# Changing a nanobody against a bacterial DUF4440 protein

The target is a bacterial protein containing a DUF4440 domain.

Target sequence: MNPEPEKLKTMKRIVTIFALCITFATFASGQKPTAKSGSAETQIRAVLDITAVGWNTGDLSKYLYAYVPEATEMLSTGPAGGVEAIEKTMKEGFWKSGRPLQQLRYENLVVRMLGKENALVTGQYILSGADKPDRKGWFTTVWTKTKSGWRMIHDHS

Starting nanobody (VHH): QVQLQESGGGLVQAGGSLRLSCATSTHLSNLAIVAWFRQAPGKEREFVAVLFTVLDITDYANSVKNRFTISRDNAKNTVYLQMNSLKPEDTAVYYCAALLSSVDTSYDNGYYNWGQGTQVTVSS

Structure prediction before any mutation:
């Protein structure tokens, strides 16, 4: 068995596969994300919109829509775990009187993909209204693609 | 900015039906949210129904579930509120509201764009 003729055939096959992959990648790059409907960024922003509506209509379950059951939240006392813990924090704080006093919006959202199925999302929340000074802060969140769509696994606000 | 025009309000007897329309000045794909609110005399404005356009999700206030249906016609840039089994308590000015998509345009600081409202009066 002559190894050099097989190596040459293998190298030619590798180059052919490489050229097909490059051609396919070039064809795929013609579909570069343009922030269209269906992109990961578009879907993550849509989930955040649901949370803002939940906050602004006093619907805690809709606000929590973005979290997986095992999601963690970073508090001043350290990480708290499970969406049930997050719900408890909200009931003791912003929902203490049944709903938040101020309205929520997001600004300066940046979605950074960590591979195909995970993302780092940063941004600014603004609470306004109710004759109170605006309350602003920055958040860092980690997201994953689930069977039900994009959901937050960690929230540090 | 985006303009919203409601229509289809009027006087109807209890148990009747109305369909409200909210025509938008832009394609619905440019909107993240289209919602209906209502305000009865002497009461605060309250949420009625919402359409999340990207994920095609709808939701309703408890007081109108199973009686009201939000839907859309993308070709007409219009969102509808079908109101069935109307009650005198549904008497209010109904407002359409929309939020522009953050991925397609600059935010206007997260404020909703509002229509001028349409009166719905349900007589007993």
């Amino acid at each position: 068995m002559n190894p050099e003729p097989e190596k040459l055939k293998t190298m030619k096959r590798i180059v052919t596969i490489f050229a097909l992959c490059i051609t396919f990648a070039t064809f795929a790059s013609g579909q570069k994300p343009t922030a269209k409907s269906g992109s990961a960024e578009t879907q993550i922003r849509a989930v955040l919109d649901i949370t803002a509506v939940g906050w602004n209509t006093g619907d805690l379950s809709k606000y929590l829509y973005a979290y997986v059951p095992e999601a963690t939240e970073m508090l001043s006392t350290g990480p708290a775990g499970g969406v049930e813990a997050i719900e408890k924090t909200m009931k003791e704080g912003f929902w203490k009187s049944g709903r938040p006093l101020q309205q929520l919006r997001y600004e300066n959202l940046v979605v950074r993909m960590l591979g195909k199925e995970n993302a780092l999302v940063t941004g600014q929340y603004i609470l306004s209204g109710a004759d109170k000074p605006d309350r602003k802060g920055w958040f860092t969140t980690v997201w994953t693609k689930t069977k039900s769509g994009w959901r937050m696994i960690h929230d540090h606000s | 900015q985006v303009q919203l025009q409601e229509s289809g309000g009027g006087l109807v007897q209890a148990g009747g039906s109305l369909r409200l329309s909210c025509a938008t000045s832009t394609h619905l794909s440019n909107l993240a949210i289209v919602a209906w609110f209502r305000q009865a005399p002497g009461k605060e404005r309250e949420f009625v129904a919402v359409l999340f356009t990207v994920l095609d999700i709808t939701d309703y206030a408890n007081s109108v579930k199973n009686r009201f249906t939000i839907s859309r016609d993308n070709a007409k840039n219009t969102v509808y509120l079908q109101m069935n089994s109307l009650k005198p308590e549904d008497t209010a000015v109904y407002y359409c509201a929309a939020l522009l998509s953050s991925v397609d345009t600059s935010y206007d600081n997260g404020y909703y764009n509002w229509g001028q409202g349409t009166q719905v009066t349900v007589s007993s």

The site centres on a helical face of the target, from T42 to T57, with K62 and Y65 nearby and a strand from L104 to E107 alongside. Numbering is sequential along each chain and follows no antibody scheme.

At the start, the binder's I33 in CDR1 rests on target D49 and V53, and its framework F47 on target T57. In CDR2, binder F52 covers target I50 and V53, binder V54 and L55 meet target A46, and binder D59 forms a salt bridge with target K62. In CDR3, binder V103 lies against target T42 and R45.

All structures and outcomes here are computed predictions, untested by experiment. Each trial changes the parent sequence, meaning the best binder so far, and only an improvement replaces it.

## Trial 1: I33Q+V54L

Carrying I33Q+V54L, the nanobody is predicted to bind far more weakly than the parent sequence. In the parent, binder I33 contacts target D49 and V53, and binder V54 contacts target T42 and A46. The variant cannot be placed reliably, so added polarity at 33 and added bulk at 54 are only possible causes.

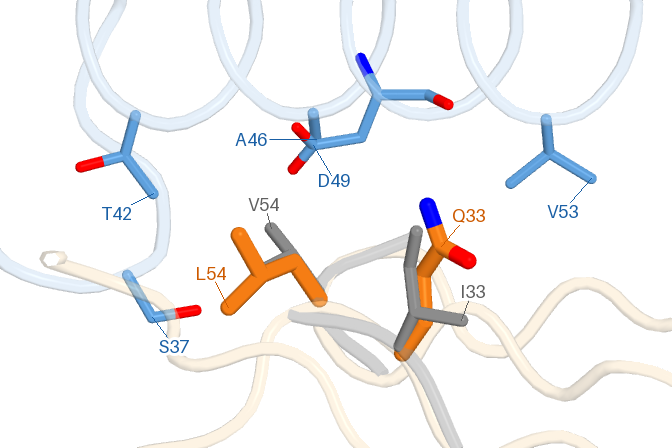
I33Q+V54L overlaid on the parent's pose, with old side chains in gray, new ones in orange and target T42, A46, D49 and V53 in blue. In every panel, a dashed line is a polar contact in that particular model; some don't hold up in repeat predictions, and the text doesn't count them.

## Trial 2: A32S+T105S

A32S+T105S is a predicted improvement on the parent sequence and is carried forward. Binder A32 only grazes target D49, whereas S32 hydrogen-bonds to it, a natural pairing of hydroxyl and carboxylate. Binder position 105 has no stable contact either way. The pose shifts and binder V103 leaves target T42, so the new bond may be just part of the explanation.

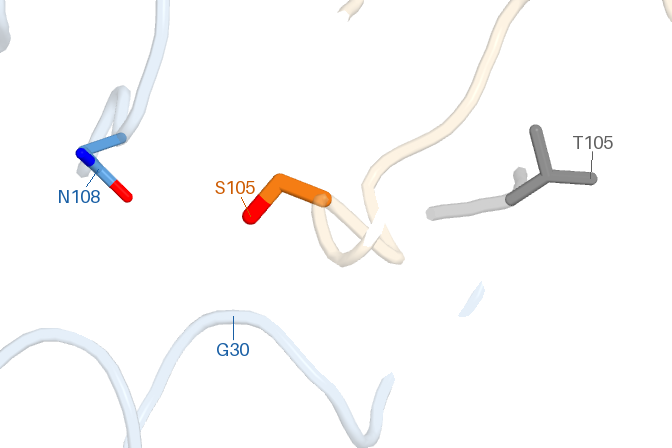
T105S near target G30 and N108, with the parent overlaid on the new pose.

## Trial 3: D108P

For D108P, the predicted outcome is a gain of affinity, and the change is kept. Binder D108 forms a salt bridge with target R105 but also sits near the negative target E107. Proline makes no lasting contact, and the pose adjusts. Relief of repulsion or a stiffer CDR3 may outweigh the lost bridge.

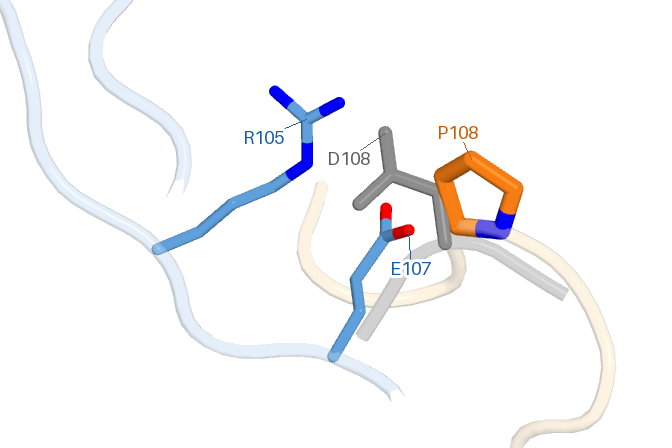
D108P beside target R105 and E107.

## Trial 4: F52L+I57D

In silico, the affinity of F52L+I57D falls far below that of the parent sequence. Binder F52 normally covers target I50 and V53, while binder I57 brushes target I50 and Y65. No dependable pose emerges for the variant. Removing an aromatic ring and adding a charge could each be costly beside this hydrophobic patch.

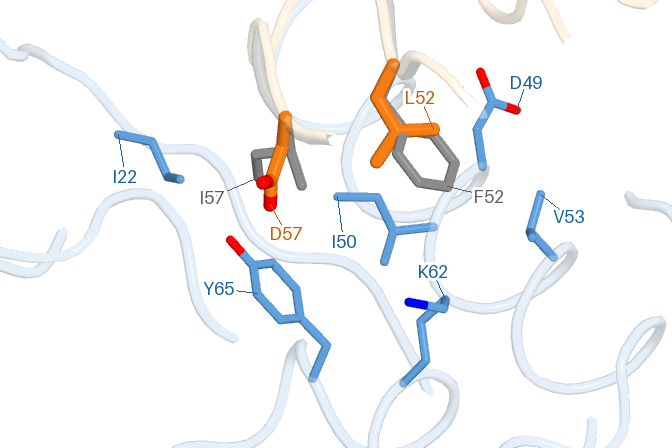
F52L+I57D overlaid on the parent's pose, near target I50, V53, K62 and Y65.

## Trial 5: S102Q

The S102Q variant is expected to bind less strongly than the parent sequence. Binder S102 has no stable partner, and glutamine only just reaches target R45 in a shifted pose. That faint contact does not explain the loss.

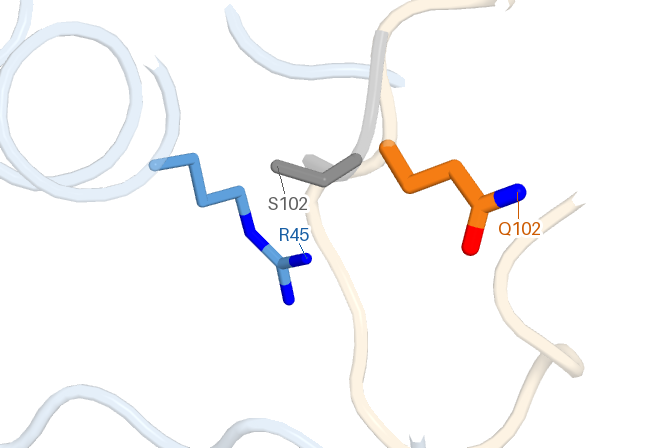
S102Q near target R45, with the parent overlaid on the new pose.

## Trial 6: S102L+V103T

With S102L+V103T, the nanobody is predicted to bind more strongly than the parent sequence, and both changes are kept. Neither old residue holds the target steadily, but in a new pose both replacements do. Binder L102 rests on target A52, and its backbone hydrogen-bonds to target D49 and to the backbone of target Y106. Binder T103 hydrogen-bonds to target R45 through backbone and side chain, and nestles against target R45, L48, Y106 and L109. Together they appear to anchor CDR3 across helix and strand.

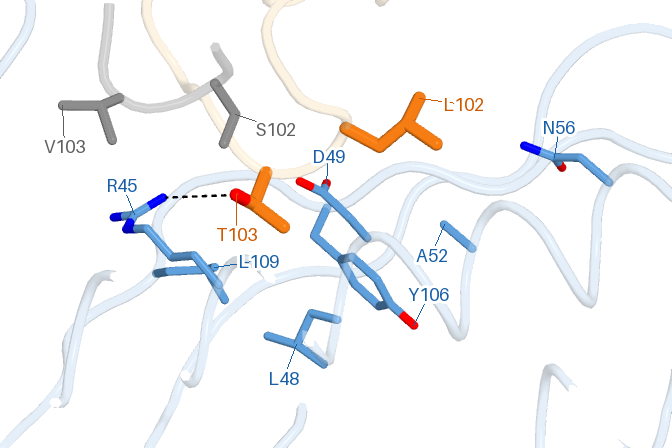
S102L+V103T among target R45, L48, D49, A52, Y106 and L109, with the parent overlaid on the new pose.

## Trial 7: S29E+L102F

S29E+L102F is a computed improvement and becomes the parent sequence. Binder F102 retains leucine's backbone bonds and its contact with target A52, and also reaches target V53 and R105. Binder position 29 stays without a steady partner, and binder L55 loses target V47 as the pose shifts. The ring's broader surface plausibly helps, though its effect is not isolated.

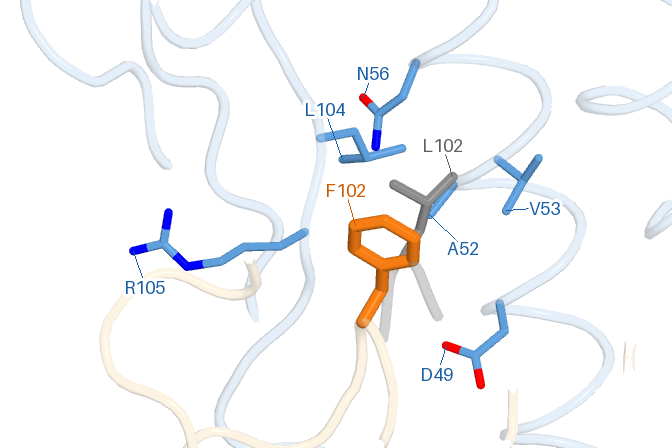
L102F beside target D49, A52, V53 and R105.

## Trial 8: T103I+N113W

The prediction for T103I+N113W is a loss of affinity. In a different pose, binder I103 fits against target R45, L48, Y106 and L109 but lacks threonine's hydrogen bonds to R45. Binder position 113 makes no lasting contact before or after. The missing bonds are a likely cause, although tryptophan may contribute.

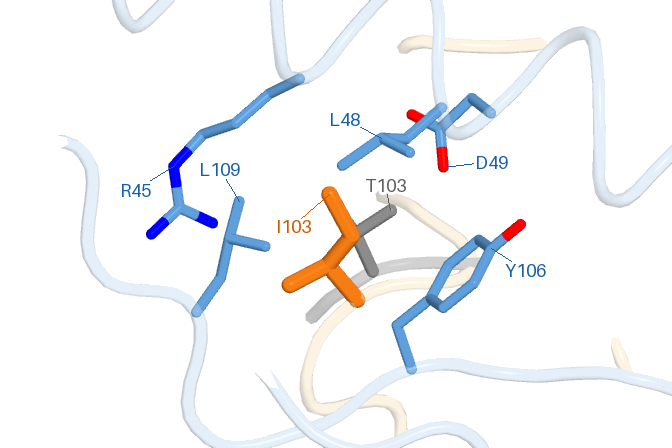
T103I among target R45, L48, Y106 and L109, with the parent overlaid on the new pose.

## Trial 9: T103D+Y111G

In silico, affinity declines steeply with T103D+Y111G. The pose changes, and binder D103 merely skims target R45, losing threonine's hydrogen bonds and its contacts with target L48, Y106 and L109. A carboxylate probably suits that largely nonpolar patch poorly. Binder position 111 has no stable contact either way, but glycine could loosen the loop.

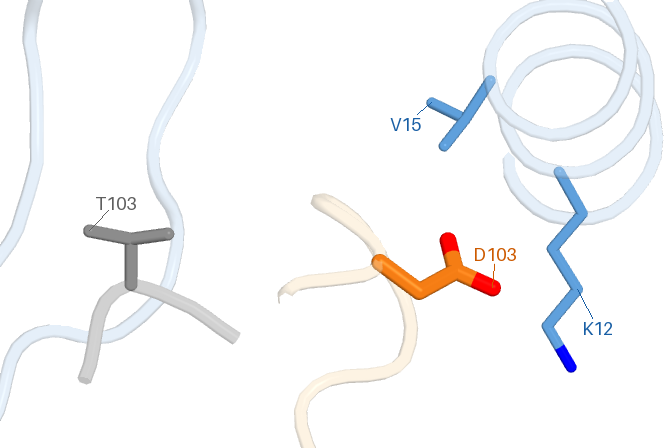
T103D near target K12 and V15, with the parent overlaid on the new pose.

## Trial 10: D104R

The D104R variant is predicted to bind much less strongly. Binder D104 lightly touches target Y106, while arginine finds no steady partner and the nanobody sits differently. So small a contact hardly explains the loss, though reversing the charge may disturb CDR3.

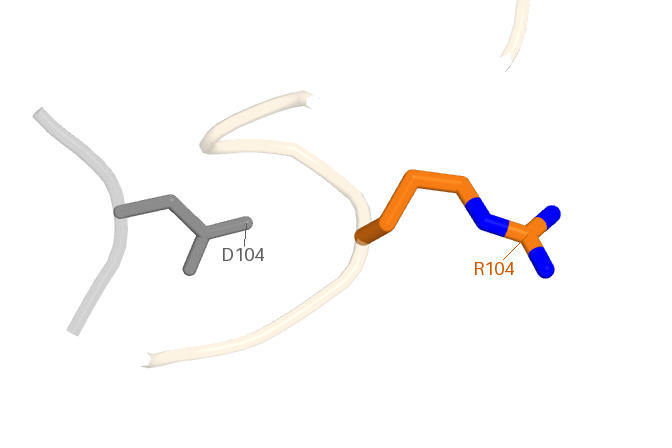
D104R with the parent overlaid on the new pose and no target residue close enough to draw.

## Trial 11: S101R+Y111F

Carrying S101R+Y111F, the nanobody is expected to be a far weaker binder than the parent sequence. Binder S101 hydrogen-bonds to target D49, whereas arginine only grazes target S37 and T42. As the pose shifts, binder F102 loses its hold on target D49, A52 and V53. Binder position 111 remains unengaged, which suggests that the long arginine dislodges the loop.

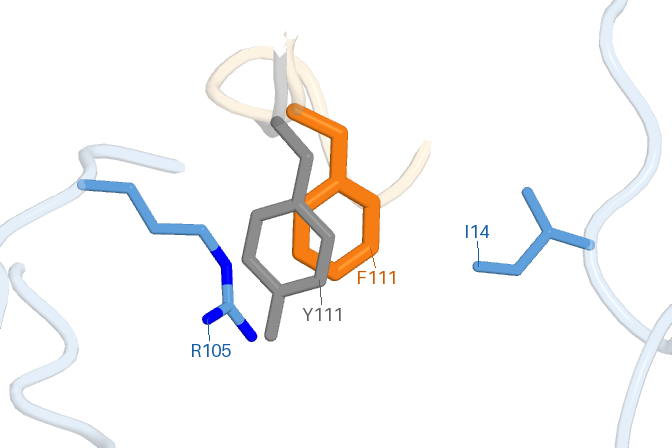
Y111F near target I14 and R105, with the parent overlaid on the new pose.

## Trial 12: S106R

S106R is a large predicted regression from the parent sequence. Neither residue at binder position 106 contacts the target steadily. The pose shifts and binder T58 gains hydrogen bonds to target Q31, so the contacts leave the loss unexplained.

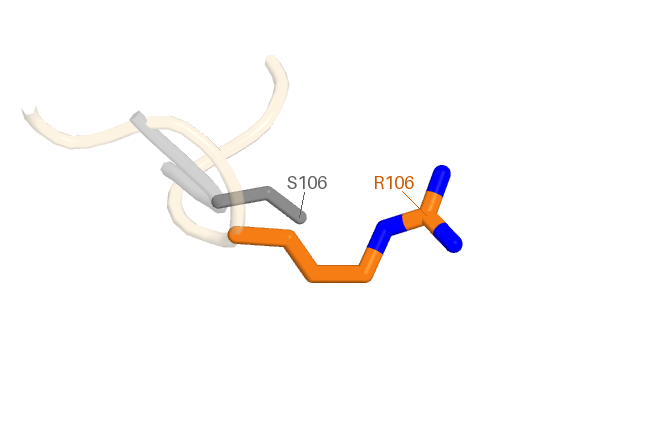
S106R with the parent overlaid on the new pose and no target residue within drawing range.

## Trial 13: S101L+F102I

For S101L+F102I, the predicted outcome is a large loss of affinity. In a different pose, binder L101 lies on target T42, and serine's hydrogen bond to target D49 is gone. Binder I102 retains none of phenylalanine's contacts. The missing hydroxyl, isoleucine's branching next to the backbone, or both may unseat CDR3.

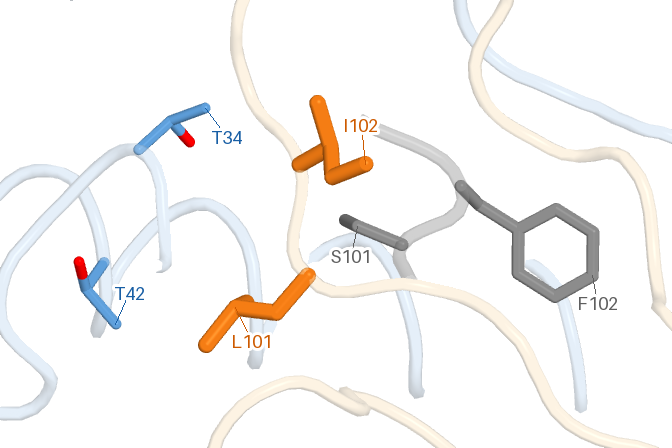
S101L+F102I near target T34 and T42, with the parent overlaid on the new pose.

## Trial 14: I57M

The computed affinity of I57M drops far below that of the parent sequence. Binder I57 leans on target Y65, and methionine reaches both Y65 and target I50, but in a different pose. The added contact does not explain the loss, though the more rigid isoleucine may better support the parent's arrangement.

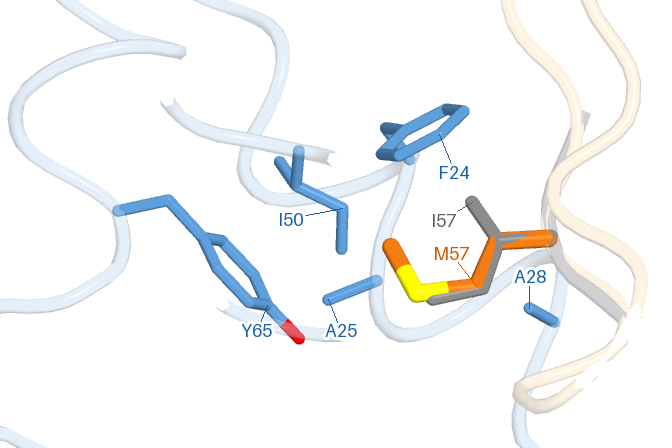
I57M near target F24, I50 and Y65, with the parent overlaid on the new pose.

## Trial 15: P108L+G110I

The P108L+G110I variant is expected to bind much more weakly. Binder P108 and G110 each brush target R105, and their replacements make no stable contact in the shifted pose. Proline and glycine have unusual backbone preferences, so an altered loop shape is a plausible cause.

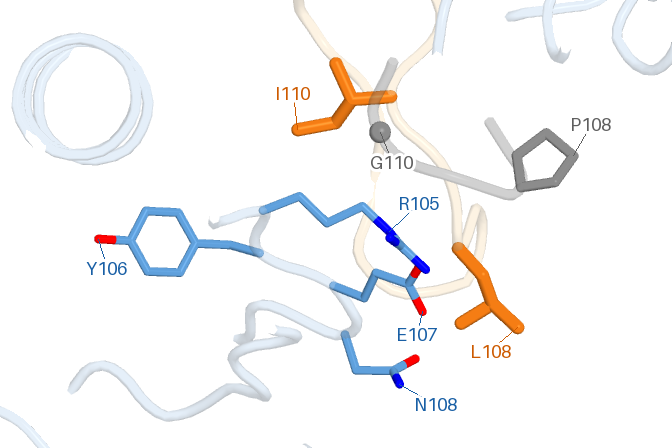
P108L+G110I beside target R105, Y106, E107 and N108.

## Trial 16: L55Y

With L55Y, the nanobody is predicted to be a far weaker binder than the parent sequence. Binder L55 sits against target Q43 and A46. Tyrosine keeps these, adds target V47 and G149, and hydrogen-bonds to the backbones of target Q43 and W150. However, the pose shifts and binder F102 leaves target V53, so accommodating the ring may compromise the fit elsewhere.

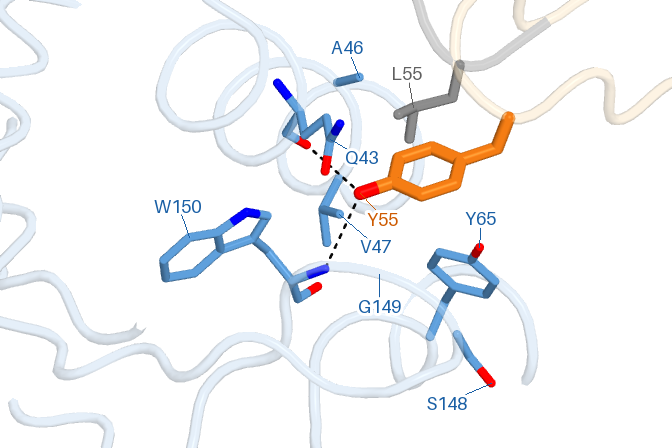
L55Y among target Q43, A46, V47, G149 and W150.

## Trial 17: L31I+Y111R

L31I+Y111R is a modelled improvement on the parent sequence and is carried forward. Neither binder position has a stable target contact before or after. The pose shifts, but the contacts do not account for the gain.

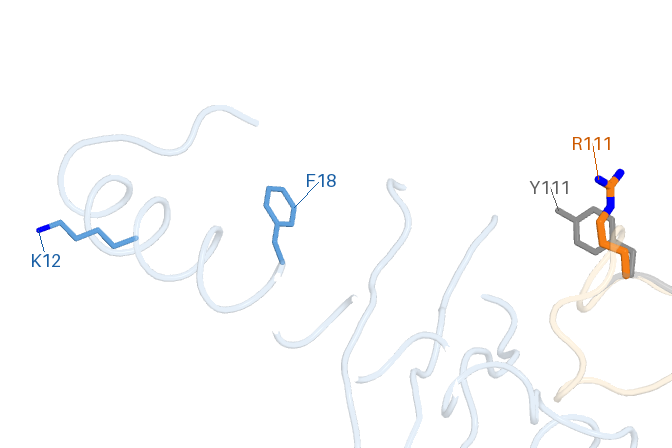
Y111R with target K12 and F18.

## Trial 18: T103I

The predicted outcome of T103I alone is a loss of affinity. Binder I103 keeps threonine's packing against target R45, L48, Y106 and L109 but loses the hydrogen bonds to R45. Binder F102 also leaves target V53, and new contacts from binder D104 to target Y106, E107 and N108 do not compensate. Together with trial 8, this suggests that threonine's hydroxyl matters.

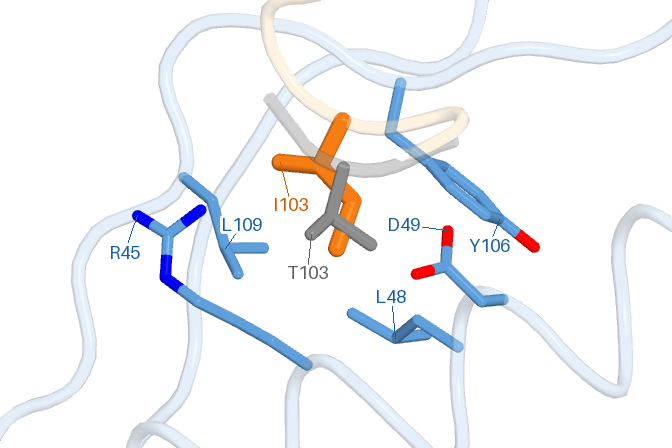
T103I among target R45, L48, D49, Y106 and L109.

## The resulting design

The overall best design carries S29E+L31I+A32S+S102F+V103T+T105S+D108P+Y111R. It is predicted to bind far better than the starting nanobody, with a confidently modelled interface.

Final sequence: QVQLQESGGGLVQAGGSLRLSCATSTHLENISIVAWFRQAPGKEREFVAVLFTVLDITDYANSVKNRFTISRDNAKNTVYLQMNSLKPEDTAVYYCAALLSFTDSSYPNGRYNWGQGTQVTVSS

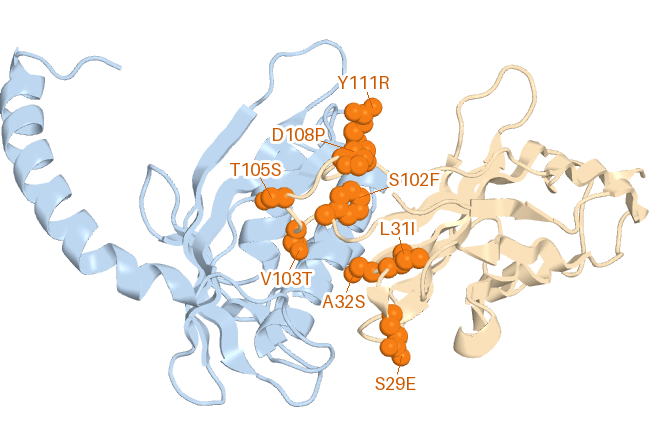
The final complex, with the target in pale blue, the binder in pale orange and side chains that differ from the start as orange spheres.

## What this target wants from a binder

The predictions favor a CDR3 that spans the target's helix and strand. At binder position 101, they favor a small hydrogen-bonding serine facing target D49. At 102, phenylalanine covers target A52 and V53 while its backbone bonds to target D49 and Y106. At 103, threonine offers both a hydroxyl for target R45 and a nonpolar surface for target L48, Y106 and L109. Binder N109 adds contacts with target R105 and Y106.

Along the helix, the favored design keeps hydrophobic binder residues at I33, F47, F52, V54 and L55, with binder D59 paired to target K62. It also retains I57, D104, S106, P108 and G110 in the binder, whose value may be indirect.

The predictions argue against isoleucine at binder position 103, tyrosine at 55, methionine at 57, glutamine at 102 and arginine at 104 or 106. Bulky residues at 101, aspartate at 57 or 103 and glutamine at 33 also look unfavorable, though each is tested only alongside another change. Extra contacts alone do not ensure higher predicted affinity, especially when existing ones are displaced.